# Antibody Fv variants against a cupin type-2 domain-containing protein

Target, a cupin type-2 domain-containing protein from Bacillota: MTKVGQREIVKAEHAYGGAGYITKEMLISDEARGEYCKMYAKVTVPSGCEIGYHVHQGDEEGYYILTGTGVYNDNGTEMPLEPGDSFFCKEGDGHGIKNTGDADITFVALILKK

Starting Fv, numbered sequentially along each chain: VH: QVQLQESGPGLVKPSETLSLTCTVSGFSVSKYTIHWVRQAPGKGLEWLGVINSGGIARYNTPFTSRLTISVDTSKNQFSLKLSSVTAADTAVYYCARREGGAFDHWGQGTLVTVSS VL: EIVLTQSPDFQSVTPKEKVTITCRASQSVFNHLHWYQQKPDQSPKLLIKHATTLQSGIPSRFSGSGSGTDFTLTINSLEAEDAATYYCQQHFLFPATFGQGTKLEIK

This is the structural model for those sequences.
Amino acid sequence: MTKVGQREIVKAEHAYGGAGYITKEMLISDEARGEYCKMYAKVTVPSGCEIGYHVHQGDEEGYYILTGTGVYNDNGTEMPLEPGDSFFCKEGDGHGIKNTGDADITFVALILKK
Amino acid sequence: QVQLQESGPGLVKPSETLSLTCTVSGFSVSKYTIHWVRQAPGKGLEWLGVINSGGIARYNTPFTSRLTISVDTSKNQFSLKLSSVTAADTAVYYCARREGGAFDHWGQGTLVTVSS
Amino acid sequence: EIVLTQSPDFQSVTPKEKVTITCRASQSVFNHLHWYQQKPDQSPKLLIKHATTLQSGIPSRFSGSGSGTDFTLTINSLEAEDAATYYCQQHFLFPATFGQGTKLEIK
């Protein structure tokens, strides 16, 4: 388990070619991560920032939106996102996020190895 | 309550830098983005760019090489600098607060004339 | 960028008539379309947000409709003070864009 305030936080500039930066708060320690989980993180995308469109290979990823509004790209189709939305990008598919809103977008990201 | 006020020189010479300040009050700058919009005399509205409270800015494509938007949160001030101005940059310049996706409060605007 | 095209550019109108203004987006903006009124020598004023939601303090004779690419601002029973220029605006994607404006004048 990990406690708030004691987690590893990773900053990624221009994630997958997107504008600005994001931060990832690692919800599971490296030691606790098993053979099936690649990442379990709380991601923050500040206003005006992006996660660039990218294709998943060898894994798949789910997002659960906690706060904020913006745009989710599902295989080239852009749609609104809001708190409570759940998105899942299967292996071979692509996705991304653009924060066109005023506040941070925060979401839980889970990457599962195939 | 919510107020935005633009200030700066009303006259700027060609090729120089236009510099404006937007001073805000009545809300927490950490919860909002501030946008700059201009309007040439007799023309429509043109979005220039936005800045968040953390200093991340986005610019409209034609302005990416000339426009800088910045924030000083300790002073509740947002700044716009537009370099290498021409007569085409003569306009009323507004700052606006965005709330829920729309510009709910605007400054009164300041006319900037680019002339020799 | 998302282009917003308003129609008409100009309309001369009689008080108490129903007035409609349209805004067409070059691609879907879903409900992320907003309407502003601008009177001469004044700042723009928000009327309608998210296509249909009337801003607090705006008279109920104003209404908005539409979604996706086709939007309408309606003024039911025009009043003299409604003479102004009206703009639609989107911020579904950067950059934010405005329609070219629709000027209403009183006959």
């Amino acid at each position: 388990m990990t406690k708030v305030g004691q987690r590893e936080i990773v900053k990624a500039e221009h994630a997958y070619g997107g504008a600005g930066y994001i931060t990832k708060e690692m919800l599971i320690s490296d030691e606790a991560r098993g053979e099936y989980c690649k990442m379990y993180a709380k991601v923050t995308v500040p206003s005006g920032c992006e996660i660039g469109y990218h294709v998943h290979q060898g894994d798949e990823e789910g997002y659960y939106i906690l706060t904020g509004t913006g745009v989710y790209n599902d295989n080239g189709t852009e749609m609104p996102l809001e708190p409570g939305d759940s998105f899942f990008c299967k292996e071979g598919d692509g996705h991304g996020i653009k924060n066109t809103g005023d506040a941070d977008i925060t979401f839980v990201a889970l990457i599962l190895k195939k | 309550q919510v107020q935005l006020q633009e200030s700066g020189p009303g006259l700027v010479k060609p090729s120089e830098t236009l510099s404006l300040t937007c001073t805000v009050s009545g809300f927490s700058v950490s919860k909002y983005t501030i946008h700059w919009v201009r309007q040439a005399p007799g023309k429509g509205l043109e979005w220039l760019g936005v800045i968040n409270s953390g200093g991340i800015a986005r610019y409209n494509t034609p302005f990416t090489s000339r426009l800088t938007i910045s924030v000083d949160t300790s002073k509740n001030q947002f700044s716009l600098k537009l370099s290498s101005v021409t007569a085409a940059d003569t306009a009323v310049y507004y700052c606006a607060r965005r709330e829920g996706g729309a510009f709910d409060h605007w400054g009164q605007g300041t006319l900037v004339t680019v002339s020799s | 960028e998302i282009v917003l095209t308003q129609s008409p550019d100009f309309q001369s109108v009689t008080p108490k008539e129903k007035v409609t203004i349209t805004c067409r987006a070059s691609q879907s903006v879903f409900n992320h379309l907003h309407w502003y009124q601008q009177k001469p020598d004044q700042s723009p004023k928000l009327l309608i947000k998210h296509a249909t939601t009337l801003q607090s303090g705006i008279p109920s004779r104003f209404s908005g409709s539409g979604s996706g690419t086709d939007f309408t601002l309606t003024i039911n029973s025009l009043e003299a003070e409604d003479a102004a220029t009206y703009y639609c605006q989107q911020h579904f994607l950067f950059p934010a864009t405005f329609g070219q404006g629709t000027k209403l004048e009183i006959k």

All structures and binding outcomes here are computed predictions, and none has been measured.

## CDR-H2 and target residues 47 to 50

The first change is heavy R58K. In the starting design, heavy Arg58 forms a salt bridge with target Glu50 and a hydrogen bond to the backbone of target Gly48. The R58K variant is predicted to bind the target far worse than the start, and it cannot be placed on the target reliably. Lysine keeps the positive charge, so the site probably depends on arginine's reach and its ability to bond in several directions at once.

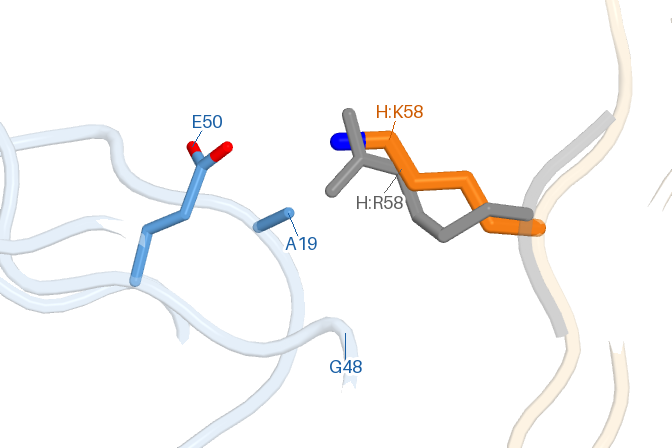
Heavy R58K overlaid on the starting pose, with the old side chain in gray, the new one in orange and target Ala19, Gly48 and Glu50 in blue. Only one of the repeated predictions is pictured each time, with dashes for its possible hydrogen bonds; a bond that most other predictions lack is treated as absent in the text.

Heavy R58Y puts an aromatic ring in place of the same arginine and its bonds to target Gly48 and Glu50. The modelled interface after R58Y is far less stable, and no dependable pose emerges. Tyrosine can donate a hydrogen bond but cannot form the salt bridge, which again suggests a need for the guanidinium group.

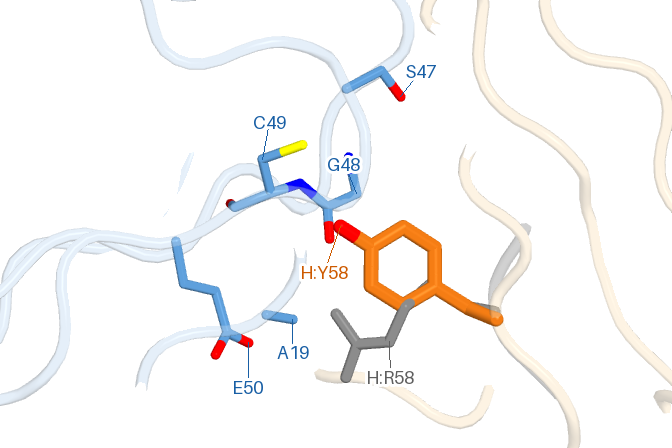
Heavy R58Y overlaid on the starting pose, beside target Ala19, Ser47, Gly48, Cys49 and Glu50.

Heavy N52F replaces an asparagine that hydrogen bonds to the backbone of target Ser47. The predicted outcome is a greatly destabilized complex whose arrangement is uncertain. Phenylalanine has no polar group to offer that backbone, and its ring may also crowd the target loop.

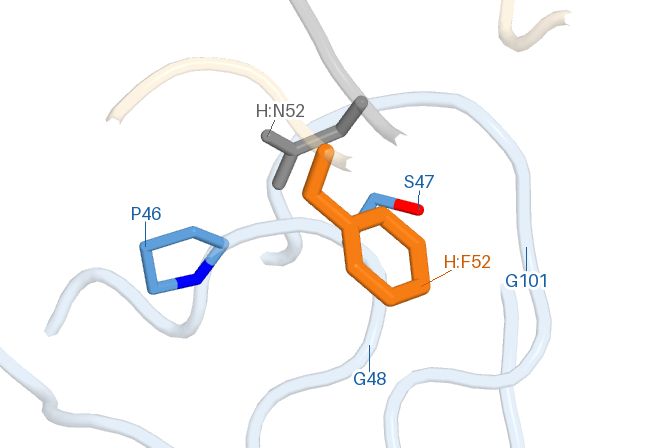
Heavy N52F overlaid on the starting pose, beside target Pro46, Ser47, Gly48 and Gly101.

## Around target Pro80 and Asp102

Light H32W enlarges a CDR-L1 histidine that only grazes target Pro80. This variant is expected to bind far worse than the start, which is still the best design so far. Its contacts cannot be assigned with confidence. One possibility is that the position, although marginal to the interface, has no room for an indole ring.

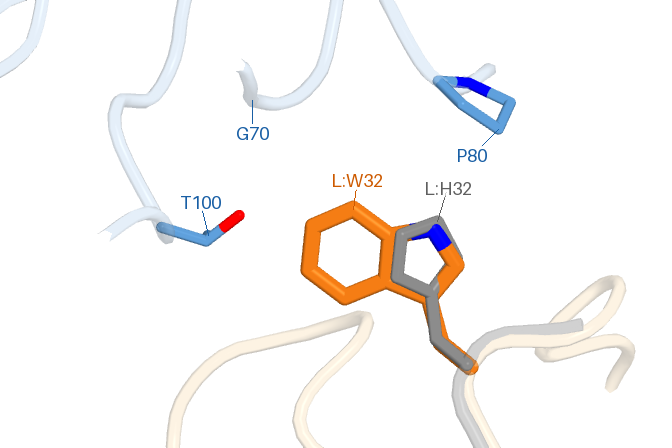
Light H32W overlaid on the starting pose, near target Gly70, Pro80 and Thr100.

Heavy R98L changes a CDR-H3 arginine that rests against target Asp102, forms a salt bridge with it and hydrogen bonds to the backbone of target Thr100 and Gly101. The computed interface after R98L is much less stable, with no well-defined binding mode. Leucine can make none of these polar interactions, so it would probably leave the target's carboxylate and backbone short of partners.

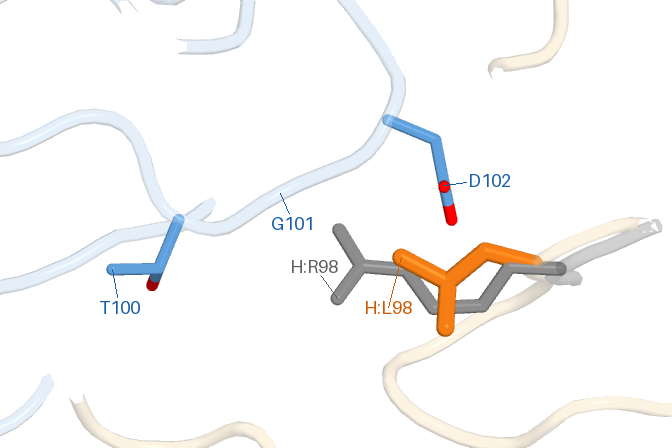
Heavy R98L overlaid on the starting pose, facing target Thr100, Gly101 and Asp102.

Heavy G101S adds a small side chain to a CDR-H3 glycine that has only marginal contact with target Asp102. In the prediction, G101S strongly destabilizes the complex and leaves the placement of the Fv unresolved. The glycine's contacts do not explain so large an effect. The loop may need a backbone conformation or a close fit that only glycine allows.

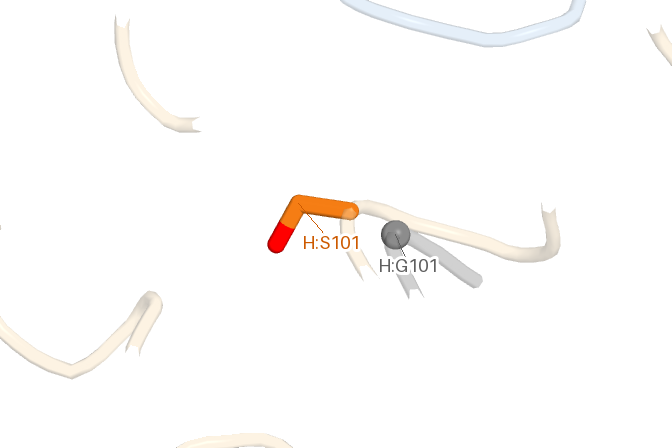
Heavy G101S overlaid on the starting pose, with no target residue close enough to draw.

Light F92D replaces a CDR-L3 phenylalanine that lies against target Val71, Met79 and Pro80 while its backbone hydrogen bonds to target Thr100. The F92D variant is predicted to bind far worse, and it yields no trustworthy pose. The likely reason is that a ring covering a hydrophobic patch gives way to a short, charged group that is costly to bury. Nearby target Glu78 may repel it as well.

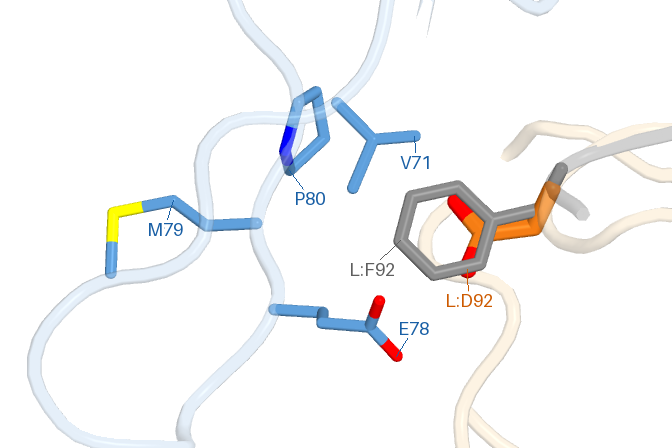
Light F92D overlaid on the starting pose, beside target Val71, Glu78, Met79 and Pro80.

Heavy R98Q substitutes a neutral amide for the arginine that engages target Thr100, Gly101 and Asp102. The interface after R98Q is modelled as far less stable, again without a reliable structure. Glutamine can form hydrogen bonds, unlike leucine, but it is shorter than arginine and uncharged. Polarity alone seems insufficient opposite this acidic loop.

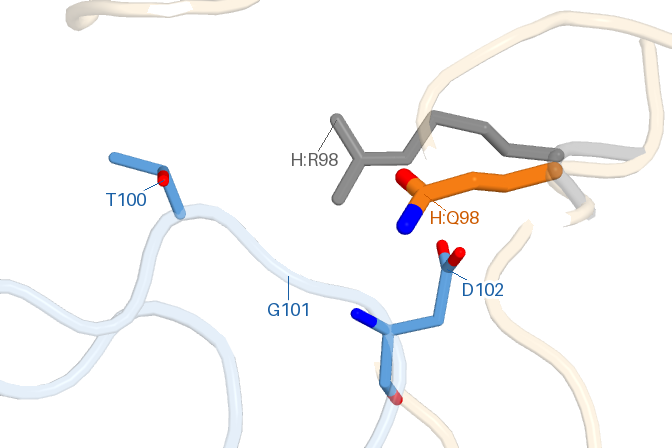
Heavy R98Q overlaid on the starting pose, facing target Thr100, Gly101 and Asp102.

Heavy T33K changes a CDR-H1 threonine that sits against target Asp102 and hydrogen bonds to it. The computed outcome is a severely destabilized complex, too uncertain to show where the lysine goes. A positive charge can complement an aspartate, but lysine is probably too long for the space that threonine fills. It would also approach a carboxylate already paired with heavy Arg98.

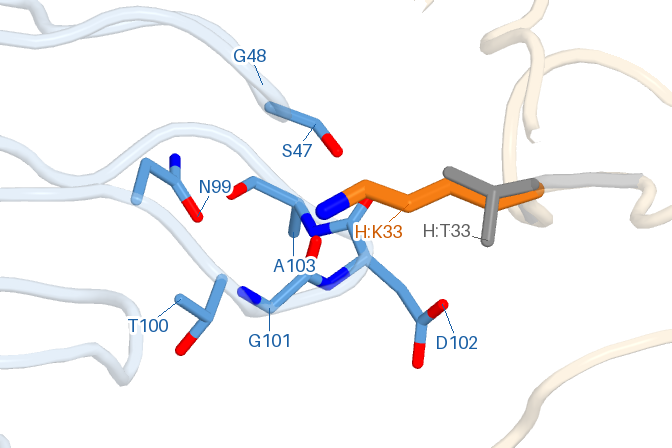
Heavy T33K overlaid on the starting pose, among target Ser47, Gly48 and Asn99 through Ala103.

## CDR-H3 and CDR-H2 against the target's loops

Heavy G100D places a carboxylate at a CDR-H3 position where glycine just brushes target Asp102. The G100D variant is predicted to bind the target better, and it becomes the best design so far. Heavy Asp100 makes no more than the same glancing contact, so direct interactions do not account for the gain. It may restrict the flexibility of CDR-H3 or support the loop's shape from within the antibody.

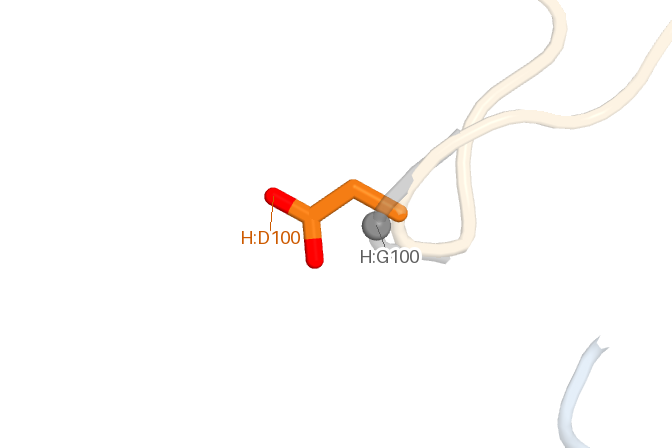
Heavy G100D, with no target residue close enough to draw.

Heavy D100T exchanges that new aspartate, still only just in reach of target Asp102, for threonine. The predicted interface after D100T is far less stable than that of the best design so far. Heavy Thr100 does gain a hydrogen bond from its backbone to target Asp102, which shows that an extra contact need not mean a better design. Its branched side chain may suit the loop's conformation less well than aspartate does. Heavy Asp100 stays.

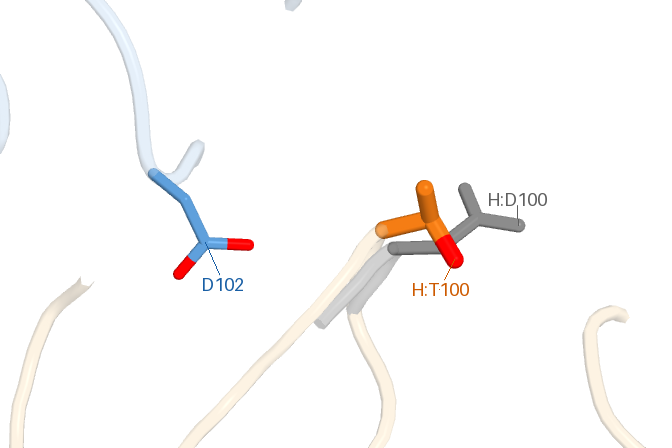
Heavy D100T, shown with target Asp102.

Heavy I56Y changes a CDR-H2 isoleucine that leans on target Tyr21 and Cys49. The change is predicted to stabilize the complex, and it is carried forward together with heavy G100D. Heavy Tyr56 lies against target Gly20, Gly48 and Cys49 and hydrogen bonds to the Gly20 backbone, while the contact with target Tyr21 drops away. Glycines leave the main chain exposed, and such a surface plausibly suits a flat ring tipped with a hydroxyl.

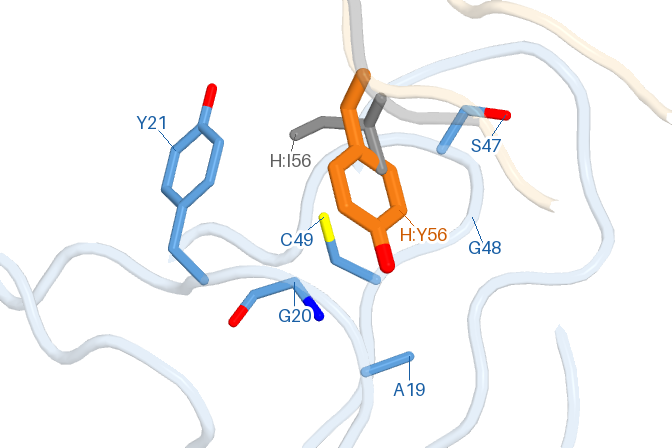
Heavy I56Y, shown with target Ala19, Gly20, Tyr21, Ser47, Gly48 and Cys49.

Heavy R98N is made on this updated design, where the arginine keeps its packing and salt bridge with target Asp102 and a hydrogen bond to the backbone of target Thr100. The R98N variant is expected to bind worse. Heavy Asn98 touches target Asp102 and hydrogen bonds to it, but the salt bridge and the bond to target Thr100 are gone. Elsewhere, the backbone of heavy Asp100 gains a hydrogen bond to target Asp102, and heavy Asn52 loses its packing against target Ser47. As with leucine and glutamine, lost charge and reach are the likely cost. The penalty is milder here, but the background differs, so asparagine is not necessarily the better substitute.

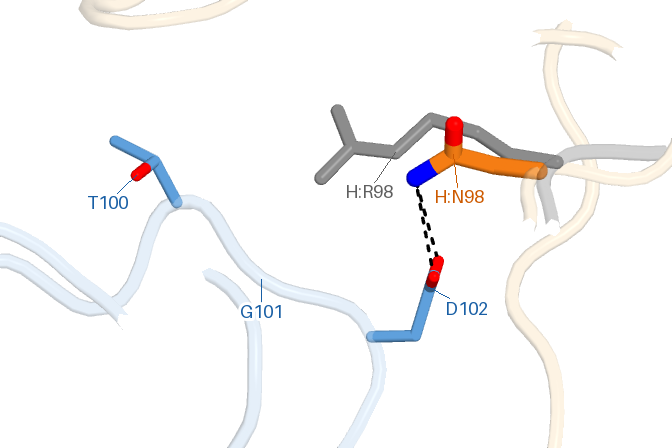
Heavy R98N, shown with target Thr100, Gly101 and Asp102.

## The CDR1 loops of both chains

Light F30G removes a CDR-L1 ring that rests on target Met79 and Pro80. The modelled interface after F30G is far less stable than that of the best design so far, and the Fv has no convincing pose. Light Phe30 and Phe92 share this hydrophobic patch, and apparently neither can compensate for losing the other. Glycine may also loosen the loop.

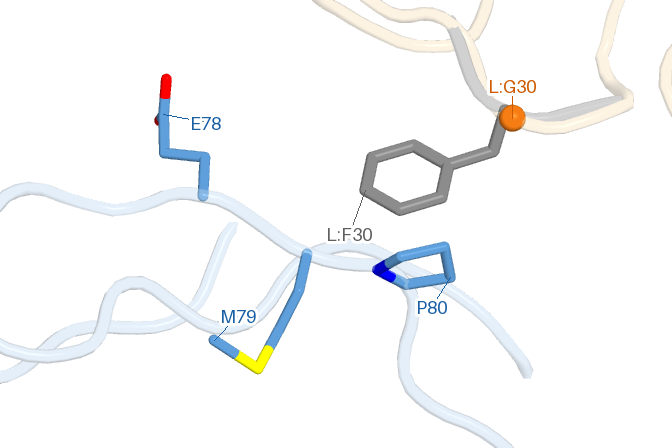
Light F30G overlaid on the earlier design's pose, beside target Glu78, Met79 and Pro80.

Heavy T33F puts a ring in place of the threonine that touches and hydrogen bonds to target Asp102. The computed outcome is a destabilized complex. Heavy Phe33 contacts target Ser47 as well as Asp102, and the backbone of heavy Gly101 picks up a hydrogen bond to that aspartate, but the threonine's own bond is lost. Together with T33K, this suggests that a compact hydroxyl-bearing residue fits here better than a larger one.

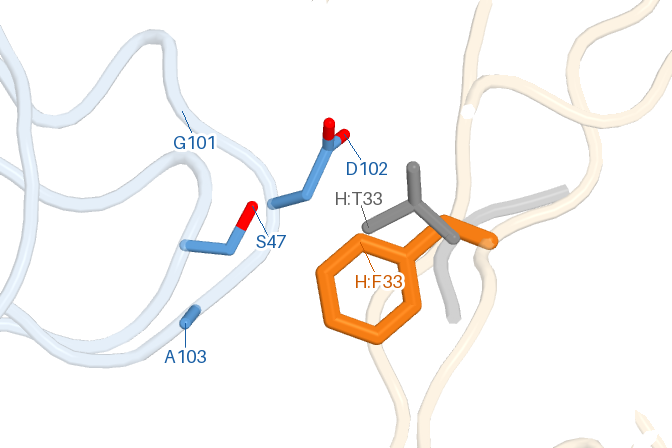
Heavy T33F, shown with target Ser47, Gly101, Asp102 and Ala103.

## CDR-L3 and the target's strands

Light L93M replaces a leucine that nestles against target Val71 and Glu78. The L93M variant is predicted to bind worse than the best design so far. Light Met93 still touches target Glu78 but no longer meets Val71. Methionine is also hydrophobic, so leucine's branched shape is probably what lets it cover both residues.

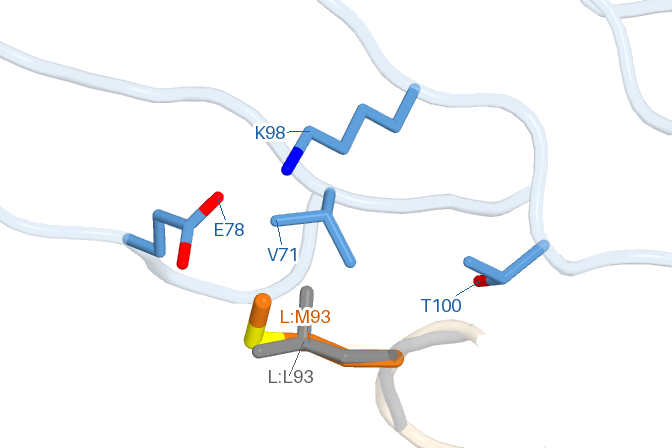
Light L93M, shown with target Val71, Glu78, Lys98 and Thr100.

Light L93R brings a positive charge to the place where the same leucine meets target Val71 and Glu78. The interface after L93R is computed to be far less stable. Light Arg93 forms a salt bridge with target Glu78, but the leucine's packing disappears, and light Phe92 loses its backbone hydrogen bond to target Thr100. The ion pair apparently cannot repay those losses. Both changes at this position give up target Val71, which points to the value of that hydrophobic contact.

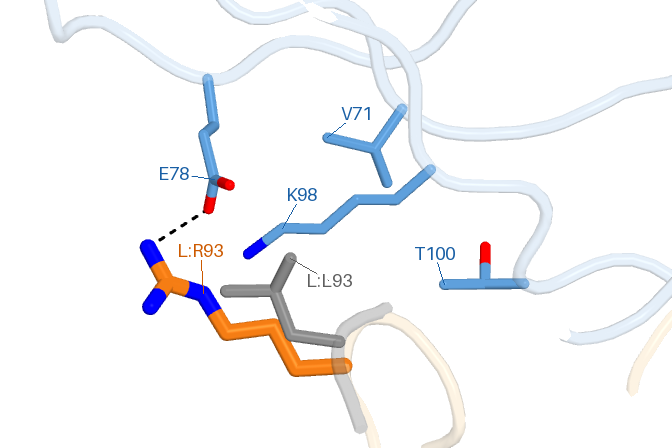
Light L93R, shown with target Val71, Glu78, Lys98 and Thr100.

## The interface as a whole

The best design overall carries heavy G100D and heavy I56Y: VH: QVQLQESGPGLVKPSETLSLTCTVSGFSVSKYTIHWVRQAPGKGLEWLGVINSGGYARYNTPFTSRLTISVDTSKNQFSLKLSSVTAADTAVYYCARREDGAFDHWGQGTLVTVSS VL: EIVLTQSPDFQSVTPKEKVTITCRASQSVFNHLHWYQQKPDQSPKLLIKHATTLQSGIPSRFSGSGSGTDFTLTINSLEAEDAATYYCQQHFLFPATFGQGTKLEIK

It is predicted to bind far better than the start, and confidence in its modelled interface is moderate.

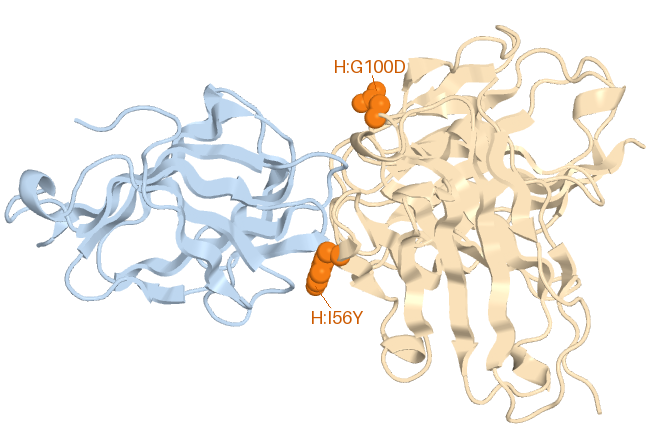
The whole final complex, with the target in pale blue, the Fv in pale orange and the changed side chains, heavy Tyr56 and Asp100, as orange spheres.

On the heavy chain, the predictions favor polar side chains of particular lengths. Heavy Arg58 and Arg98 each pair with a target carboxylate, Glu50 and Asp102 respectively, while also bonding to nearby target backbone. Compact heavy Thr33 and Asn52 supply hydrogen bonds to target Asp102 and Ser47, and heavy Tyr56 covers the surface at target Gly20, Gly48 and Cys49. Within CDR-H3, aspartate at 100 and glycine at 101 are preferred, possibly for loop shape.

On the light chain, they favor hydrophobic cover: Phe30 and Phe92 over target Met79 and Pro80, and branched Leu93 against target Val71. Light Phe94 also contacts target Gly48 and Thr100, although no variant tests it.

The predictions argue against replacing either arginine, even with lysine at heavy 58, and against adding bulk at heavy 33, heavy 52, heavy 101 or light 32. They also disfavor threonine at heavy 100, removing the rings at light 30 and 92, and trading hydrophobic packing for a charge, even one that gains a salt bridge.